The target is the HTH-type transcriptional regulator NmtR from Bacteroidetes bacterium ADurb.Bin408. Its sequence, which may represent a single domain, is: MNKNFLDVKRLKEASSKLRVIAHPMRIAIIKLLLDNKKMNVTEIYTALGIEQASASHHLNLLKNKSILVSKRDGKNTIYSLKHNALSQIVECLSKCEEQ

The site is a largely helical surface with its adjoining loops, and the binder is a 126-residue nanobody that starts as: EVQLQASGGGLVQAGGSLRLSCAASGRTDGIISYAWFRQAPGKEREFVTAISLSDDRTSYTDSVKGRFTISRDNAKNTVYLEMNSLKPEDTAVYYCATGAKEYGPRTGRPRYNIYWGQGTQVTVSS

Backbone model:
């Protein structure tokens, strides 16, 4: 195992994901999807009280970095978190804010 | 911090009506939305409806359209859910939530938070 040598490719990928997460609106979207497993874009932007274009922009950024997945369900596109590993980071940030 | 207190739940026969209320207290000046979610026994919590305070834009999940109406009273920091033509499948704990735009205490930069109430039980008997 090469645990003593950092995998530069994995580090670049992780850094890119962290950069996308490090935005107030994208953190809020992630927290919302942690609390409510699946939501469509209209539910997300209305629950957050933001404009549709803003929500779509942030959702696309999160999807392009494989933080979210989308699935067609009839007329709607349903968003959910791709991997639970990011949930631990966001939960930690939420607990730190409470303190 | 925003505290939310939901009330107005209860037992009602199918076809009946209920009106839920949710009062916000604490740092309410940053609230930009109200929402209702529900969680039926053994199911995931699901979105029901929300209202954006900037333009009163509303959204409803398909199963409640035409039966439920969200409204608000800004002076009281209160959101309401008028529930008509209730069905047994509407049985759930109903949670109110707020979206809030807040500023960090040290940075002054905007943050977006969602605050949740404890919920109120709605039971619809056939």
């Amino acid at each position: 195992m090469n645990k003593n040598f950092l995998d530069v490719k994995r580090l670049k990928e992780a850094s890119s994901k962290l950069r996308v997460i490090a935005h107030p609106m994208r953190i809020a979207i992630i927290k919302l999807l942690l609390d409510n497993k699946k939501m469509n874009v209209t539910e997300i932007y209305t629950a957050l009280g933001i404009e549709q274009a803003s929500a779509s922009h942030h959702l696309n950024l999160l999807k392009n970095k494989s933080i979210l997945v989308s699935k067609r369900d009839g007329k709607n596109t349903i968003y959910s978190l791709k991997h639970n590993a990011l949930s631990q980071i966001v939960e930690c940030l939420s607990k730190c804010e409470e303190q | 911090e925003v505290q939310l207190q939901a009330s107005g739940g209860g037992l009602v026969q199918a076809g009946g009506s209920l009106r839920l209320s949710c009062a916000a207290s604490g740092r309410t000046d940053g609230i930009i939305s109200y929402a209702w979610f529900r969680q039926a026994p053994g199911k995931e919590r699901e979105f029901v409806t929300a209202i954006s305070l900037s333009d009163d834009r509303t959204s409803y999940t398909d199963s409640v359209k035409g039966r439920f109406t969200i409204s608000r009273d800004n002076a009281k920091n209160t959101v309401y859910l008028e529930m008509n033509s209730l069905k047994p499948e509407d049985t759930a704990v109903y949670y109110c939530a707020t979206g809030a735009k807040e500023y960090g205490p040290r940075t002054g930069r905007p943050r977006y938070n969602i605050y949740w109430g404890q919920g109120t039980q709605v039971t619809v008997s056939s």

Residues are numbered sequentially along each chain, rather than by an antibody convention. On the target, the helix bearing Tyr45, Thr46, Ala47 and Leu48 runs into a loop at Gly49, and this stretch faces the binder's CDR1 and CDR2. CDR3 covers target Pro24, Met25, Leu32 and Leu48, while the framework meets target residues from Asp35 to Glu43. All structures and binding outcomes described here are computational predictions, not measurements. Each round applies its mutations to the parent, the best binder obtained up to that point.

Round 1 tests p.Ile32Leu in CDR1, where the isoleucine rests against target Leu48 and Gly49. If the binder undergoes this mutation, its complex with the target is predicted to form about as readily, and the parent is retained. Leucine keeps the Gly49 contact and gives up Leu48, suggesting that a similarly sized aliphatic side chain can serve here despite different branching.

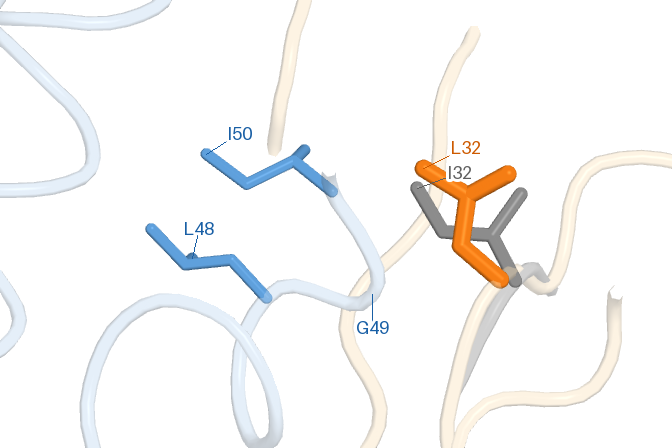
Mutation p.Ile32Leu beside target Leu48, Gly49 and Ile50, with the old side chain in gray, the new one in orange and target residues in blue. Each close-up shows one of several predicted models, with close polar atoms joined by dashes; the text goes by what most predictions agree on, which may be fewer bonds.

Round 2 combines p.Ser33Asp/p.Tyr112Arg. Binder Ser33, in CDR1, hydrogen-bonds to the backbone of target Ala47, and Tyr112, in CDR3, lies against target Pro24 and Met25. Should both mutations be made, recognition is expected to deteriorate sharply. No reliable binding geometry emerges. Aspartate lacks serine's hydrogen-bond donor and arginine brings charge to a nonpolar patch, so either could be responsible.

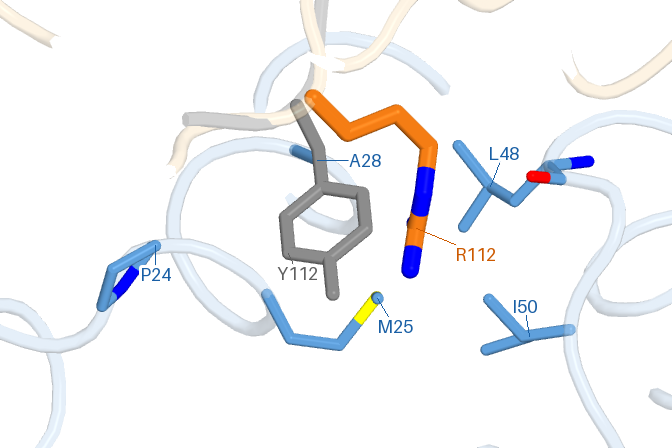
Mutation p.Tyr112Arg, overlaid on the parent's pose, near target Pro24, Met25 and Ala28.

Round 3 introduces p.Ser33Lys alone, replacing the serine that bonds to target Ala47. Predicted affinity turns out far lower, and the variant cannot be placed with confidence. A residue this close to the target's main chain probably has too little room for a long, charged side chain.

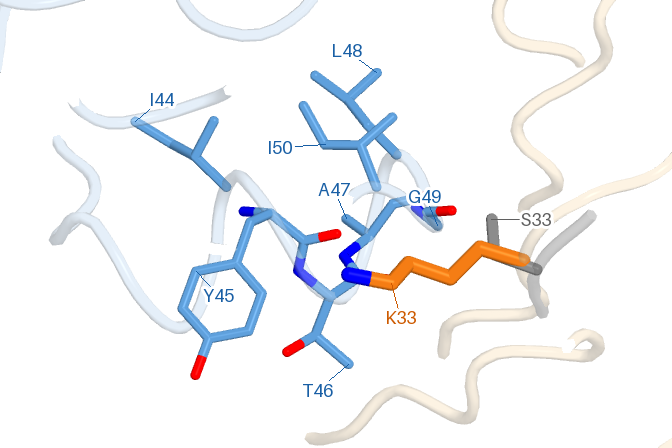
Mutation p.Ser33Lys, overlaid on the parent's pose, beside target residues Ile44 to Ile50.

In round 4, p.Ser33His/p.Arg57Pro alters the same serine together with a CDR2 arginine that leans on target Tyr45. Relative to the parent, the pair makes the modelled interaction much weaker. The new contacts are uncertain. The imidazole may crowd the end of the target helix, and proline may distort CDR2, but their effects cannot be separated.

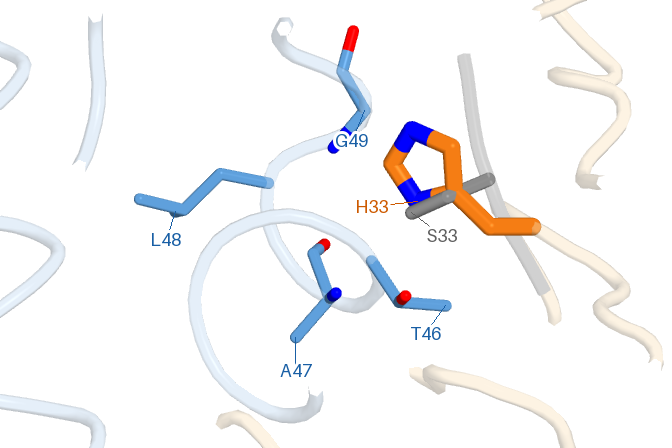
Mutation p.Ser33His with target Thr46, Ala47, Leu48 and Gly49.

Round 5 applies p.Ser52Arg/p.Thr58Trp to CDR2. Both original residues only graze target Thr46, and the serine also brushes target Gly49. If these mutations are introduced, binding is predicted to improve, and the variant becomes the parent.

Binder Arg52 now lies along target Tyr45 and Gly49, hydrogen-bonds to the backbone of Ile50 and forms a salt bridge with Glu51, whereas binder Trp58 remains marginal to the interface. Elsewhere, binder Ala35 gains contact with target Ala47, binder Ser59 a hydrogen bond to target Thr46, and binder Tyr112 contact with target Ile50. Arginine's reach and hydrogen-bond donors plausibly suit this target loop, although neither mutation is tested alone.

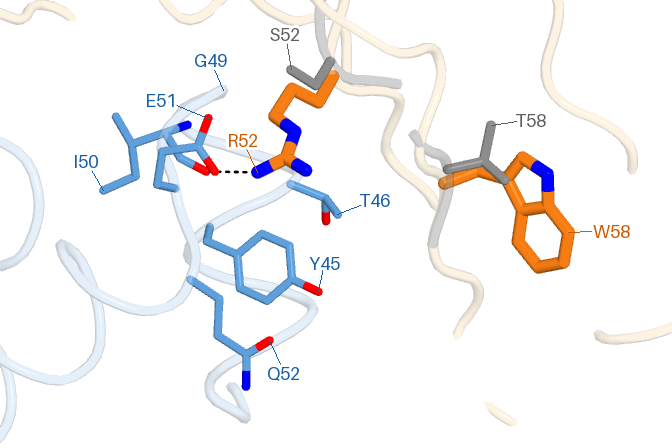
Mutations p.Ser52Arg/p.Thr58Trp with target Tyr45, Thr46, Gly49, Ile50 and Glu51.

Round 6 makes p.Ile32Tyr, at the CDR1 contact with target Leu48 and Gly49. If the binder undergoes this change, the complex is expected to form far less readily. The model finds no dependable arrangement. Since leucine is tolerated here, the likely difficulty is tyrosine's larger, rigid ring or its polar hydroxyl.

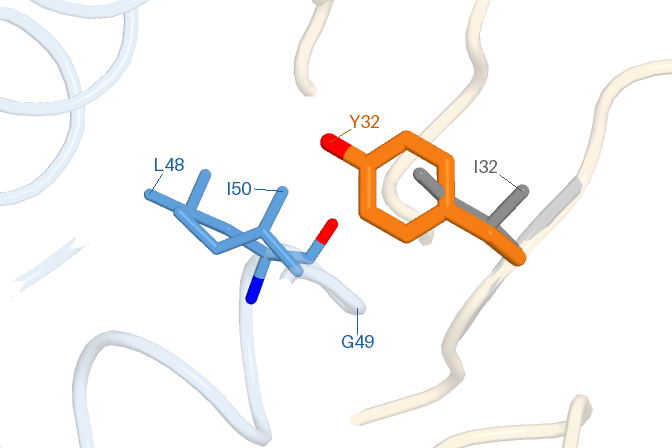
Mutation p.Ile32Tyr, overlaid on the parent's pose, beside target Leu48, Gly49 and Ile50.

Round 7 examines p.Ile32Tyr/p.Tyr112Asp, changing that isoleucine along with the tyrosine that now covers target Pro24, Met25 and Ile50. Should both be made, computed recognition deteriorates severely, leaving the contacts unresolved. The mutation at position 32 already produces a large loss alone, so little can be inferred about the aspartate.

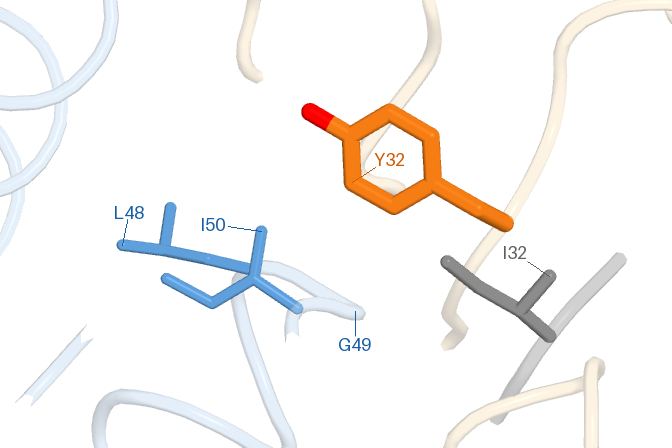
Mutation p.Ile32Tyr with target Leu48, Gly49 and Ile50.

Round 8 brings p.Ser59Gln/p.Ile114Leu. Binder Ser59 touches and hydrogen-bonds to target Thr46, while Ile114 of CDR3 sits against target Leu32 and Leu48. Modelled affinity following these mutations turns out lower. The nanobody docks differently, with its Gln59 contacting and hydrogen-bonding to target Tyr45, and its Leu114 meeting target Glu43, Thr46 and Ala47. Changes that preserve polarity can apparently still disturb the fit, though which one drives the shift is unclear.

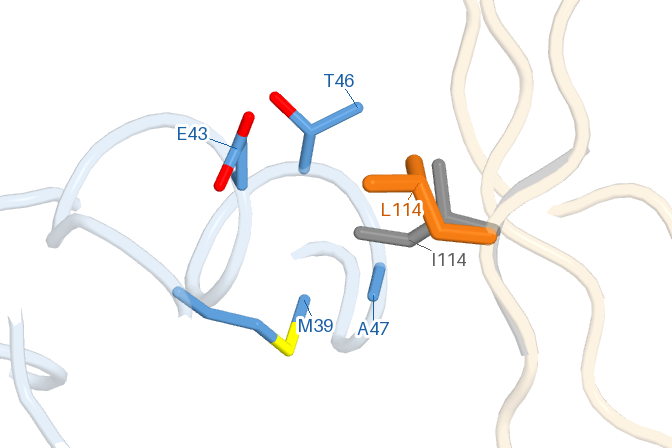
Mutation p.Ile114Leu, with the parent overlaid on the variant's pose, near target Met39, Glu43, Thr46 and Ala47.

In round 9, p.Arg52Met/p.Gly99Tyr replaces the arginine bonded to target Ile50 and Glu51, and a CDR3 glycine that scarcely reaches target Ala47 and Leu48. Relative to the parent, the predicted interaction is much weaker. Methionine touches target Thr46, Gly49 and Ile50 without arginine's polar bonds, and tyrosine meets target Ala28 and Leu48.

Binder Arg57 and Arg111 gain salt bridges to target Glu51 and Glu98, respectively. However, binder Asp55 approaches the like-charged target Glu51, and binder Ala35, Tyr112 and Ile114 all lose packing. Repulsion and poorer seating may outweigh the new charge pairs.

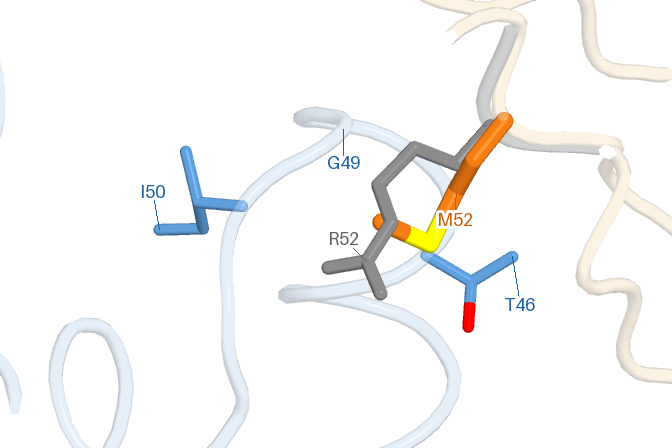
Mutation p.Arg52Met, with the parent overlaid on the variant's pose, beside target Thr46, Gly49 and Ile50.

Round 10 tests p.Ser59Arg/p.Gly99Trp, at the serine bonded to target Thr46 and the glycine near target Ala47 and Leu48. If the pair is introduced, binding is expected to weaken greatly. No convincing complex is obtained. Both mutations add considerable bulk opposite the same target helix, which may prevent a close approach.

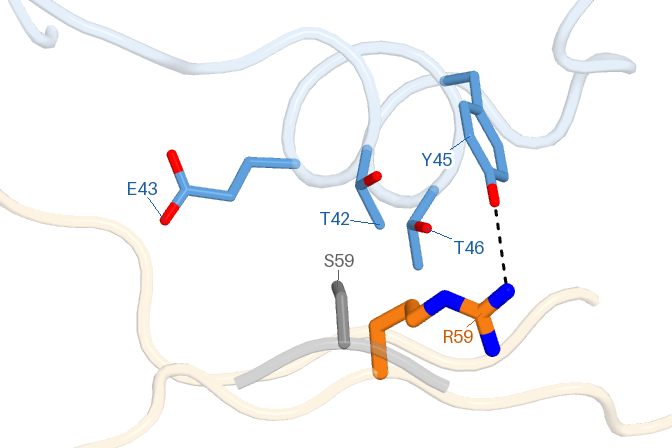
Mutation p.Ser59Arg with target Thr42, Glu43, Tyr45 and Thr46.

Round 11 alters adjacent CDR3 residues through p.Tyr112Asp/p.Asn113Phe. The tyrosine covers target Pro24, Met25 and Ile50, whereas the asparagine only skims target Lys31. With these mutations, the complex is predicted to form much less readily, and its geometry is uncertain. Exchanging an aromatic ring for a short carboxylate on a nonpolar surface is a plausible cause, although phenylalanine may contribute.

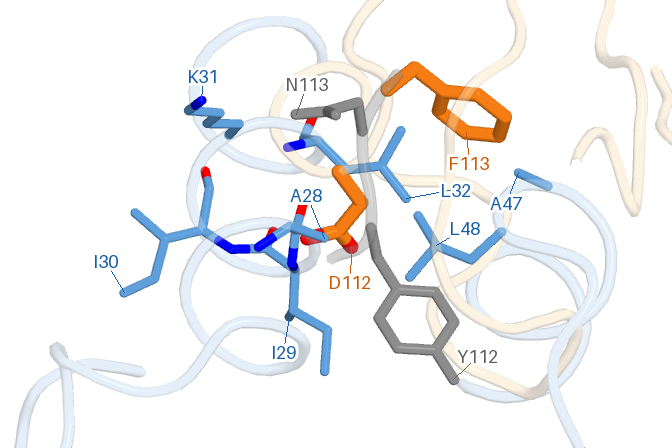
Mutations p.Tyr112Asp/p.Asn113Phe, overlaid on the parent's pose, near target Ala28, Lys31, Leu32 and Leu48.

Round 12 applies p.Ile32Leu/p.Ser33Asn to the CDR1 residues that engage target Ala47, Leu48 and Gly49. Should these changes be made, modelled recognition deteriorates markedly. Leucine again touches only target Gly49, while asparagine contacts that glycine and hydrogen-bonds to the backbone of target Thr46 and Ala47. Binder Tyr112 gains target Leu48, but binder Ala35 loses target Ala47 and framework Phe37 loses target Asn36 and Met39. Given leucine's neutrality in the starting design, suspicion falls on asparagine, whose local bonds may come at the expense of the wider fit.

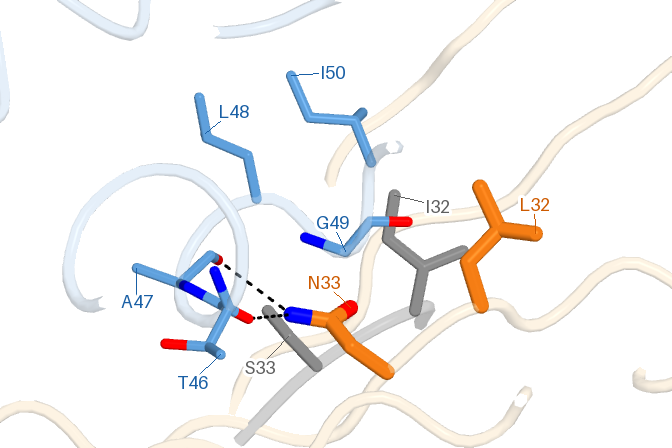
Mutations p.Ile32Leu/p.Ser33Asn beside target residues Thr46 to Ile50.

In round 13, p.Ile32Leu/p.Ile114Glu changes two isoleucines that share target Leu48, the second also touching target Leu32. Computed affinity turns out far lower, with no trustworthy placement of the binder. Glutamate is the likelier cause, because holding a carboxylate against leucines strips away its water without supplying a polar partner.

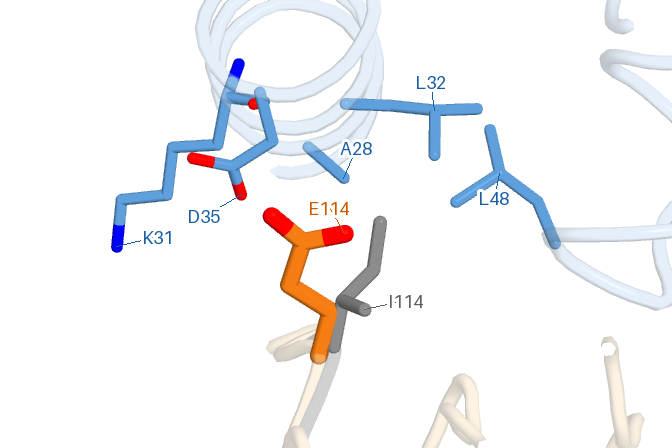
Mutation p.Ile114Glu, overlaid on the parent's pose, near target Lys31, Leu32, Asp35 and Leu48.

Round 14 makes p.Arg52Ser/p.Gly99Leu, reverting the arginine that engages the target's Gly49 to Glu51 loop and enlarging the glycine near target Leu48. Relative to the parent, this makes the predicted interaction weaker. Serine barely reaches target Thr46 and Gly49, leucine rests on target Leu48, and binder Ile114 picks up target Lys31. Binder Ile32 and Ala35 lose target Gly49 and Ala47, respectively, and binder Ser59 loses its hydrogen bond. Several gains of round 5 thus vanish despite the retained Trp58, consistent with a role for arginine, although the leucine confounds the comparison.

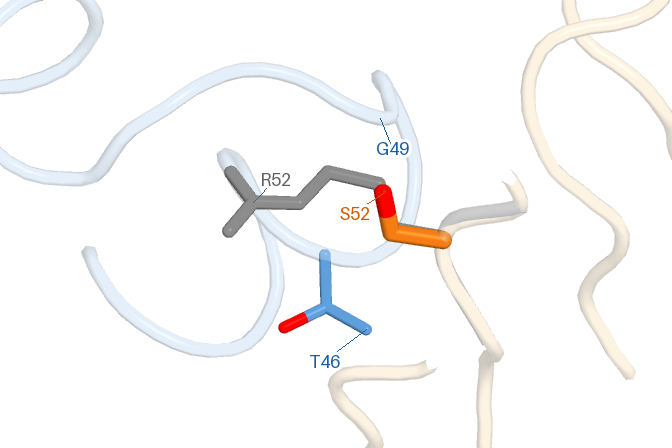
Mutation p.Arg52Ser, with the parent overlaid on the variant's pose, beside target Thr46 and Gly49.

Round 15 tests p.Ile114Asp alone, at the contact with target Leu32 and Leu48. If it is introduced, binding is predicted to weaken drastically. New contacts cannot be assigned reliably, but the result supports the inference that an acidic side chain is poorly suited to this hydrophobic surface.

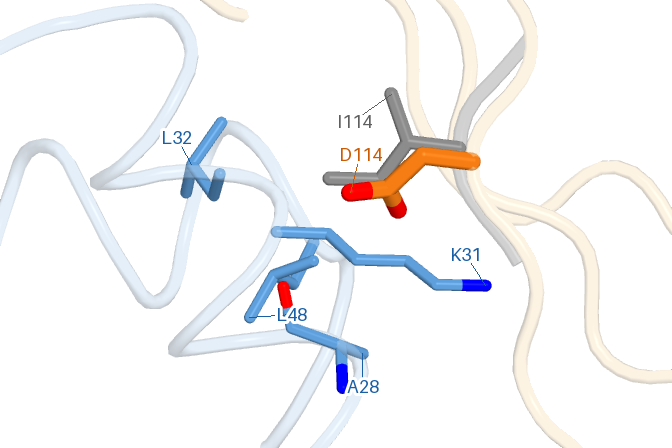
Mutation p.Ile114Asp, overlaid on the parent's pose, near target Ala28, Lys31, Leu32 and Leu48.

Round 16 combines p.Ser33His/p.Ala50Tyr. The serine bonds to the backbone of target Ala47, and the CDR2 alanine sits against target Thr46 and Ala47. If the binder undergoes both mutations, the complex is expected to form far less readily. No well-defined docking results, perhaps because rings cannot fit where small side chains meet the helix so closely.

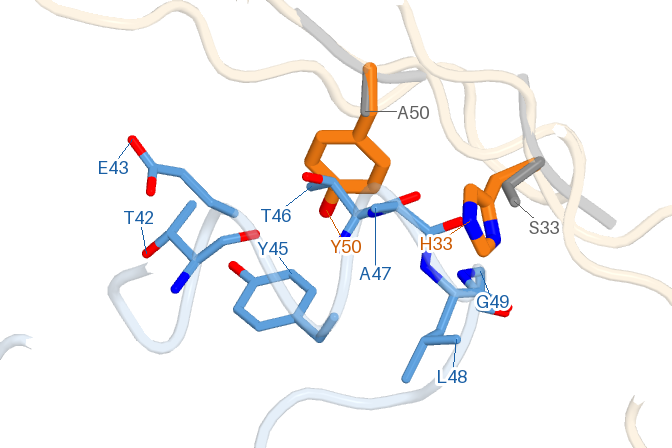
Mutations p.Ser33His/p.Ala50Tyr, overlaid on the parent's pose, near target Glu43, Thr46, Ala47 and Gly49.

Round 17 examines p.Ser33Leu/p.Tyr112Met, replacing the hydroxyl bonded to target Ala47 and the ring over target Pro24, Met25 and Ile50. Should both be made, predicted recognition deteriorates steeply, and the binding mode is undetermined. Leucine's side chain cannot hydrogen-bond and methionine lacks a flat aromatic face, so either loss might matter.

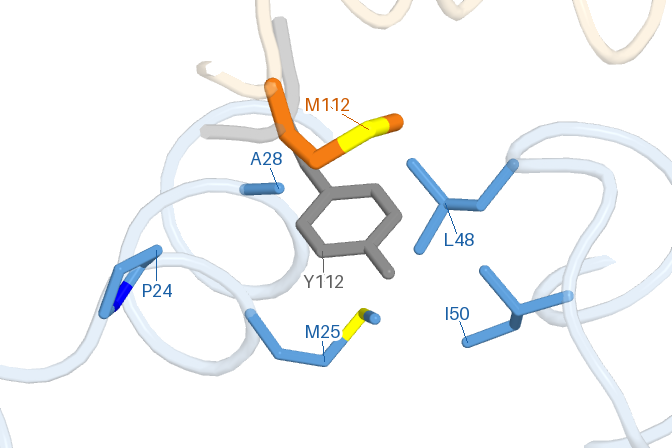
Mutation p.Tyr112Met, overlaid on the parent's pose, near target Pro24, Met25 and Ile50.

Round 18 introduces p.Tyr112Trp alone, at the same contact with target Pro24, Met25 and Ile50. Predicted affinity turns out higher, and this variant becomes the parent. Tryptophan keeps target Pro24 and Met25 but not Ile50, while binder Ile114 loses its packing on target Leu32 and Leu48. The contacts alone do not explain the gain, though the broader indole may cover the proline and methionine more effectively.

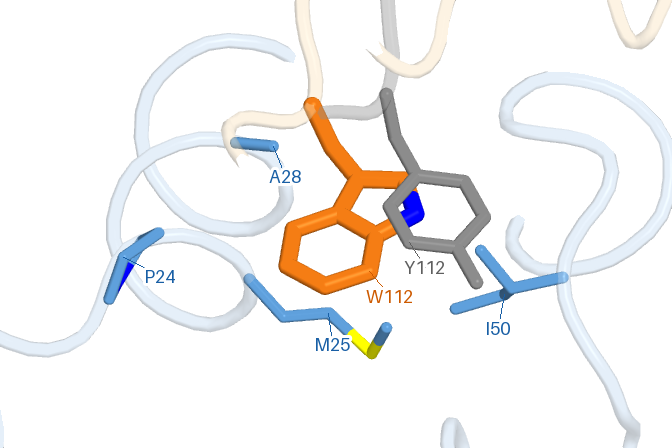
Mutation p.Tyr112Trp with target Pro24, Met25, Ala28 and Ile50.

Round 19 makes p.Ile51Arg, at a CDR2 residue in only glancing contact with target Thr46. Relative to the parent, it makes the modelled interaction much weaker. The arginine finds no stable partner on the target, and binder Arg57 loses a hydrogen bond to target Tyr45. The effect is probably indirect, since this isoleucine usually points inward in nanobodies and supports CDR2.

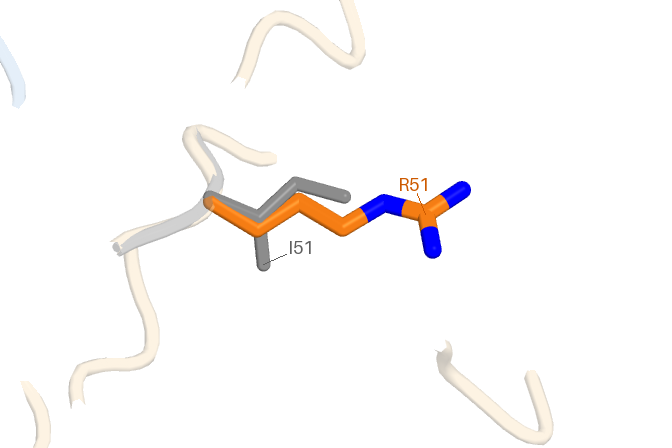
Mutation p.Ile51Arg, with the parent overlaid on the variant's pose and no target residue close enough to be drawn.

The best design is that of round 18, which carries p.Ser52Arg/p.Thr58Trp/p.Tyr112Trp. It is predicted to bind far better than the starting nanobody, with moderate confidence in the modelled interface. Its sequence is: EVQLQASGGGLVQAGGSLRLSCAASGRTDGIISYAWFRQAPGKEREFVTAIRLSDDRWSYTDSVKGRFTISRDNAKNTVYLEMNSLKPEDTAVYYCATGAKEYGPRTGRPRWNIYWGQGTQVTVSS

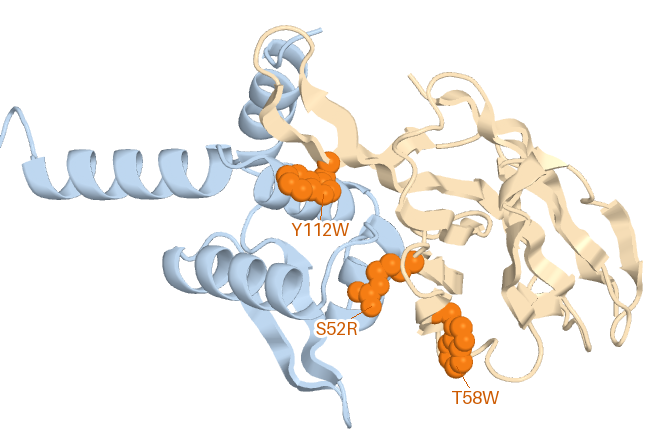
The final complex, with the target in pale blue, the binder in pale orange and side chains that differ from the start as orange spheres.

Against NmtR, the predictions favor a binder that presents small side chains to target Thr46 and Ala47. Binder Ser33 and Ser59 supply the hydrogen bonds there, and binder Ala35 and Ala50 the close packing. Larger residues belong around this center: an aliphatic side chain at binder position 32 beside target Leu48 and Gly49, and an aromatic one at 112, preferably tryptophan, over target Pro24 and Met25. Binder Arg52, favored in company with Trp58, reaches target Tyr45, Gly49 and the Ile50 backbone, although its salt bridge is absent from the final model. Framework Phe37, Glu44 and Phe47 complete the interface against target Asn36, Lys37, Met39 and Glu43.

The predictions disfavor tyrosine at binder position 32, arginine at 51 and acidic residues at 114, as well as every tested variant that replaces Ser33. Bulk at binder positions 50, 59 and 99, and nonaromatic residues at 112, also appear unfavorable, though only on the evidence of paired mutations. Above all, they favor preserving the close fit along the target helix, since new hydrogen bonds or salt bridges do not appear to compensate for disturbing it.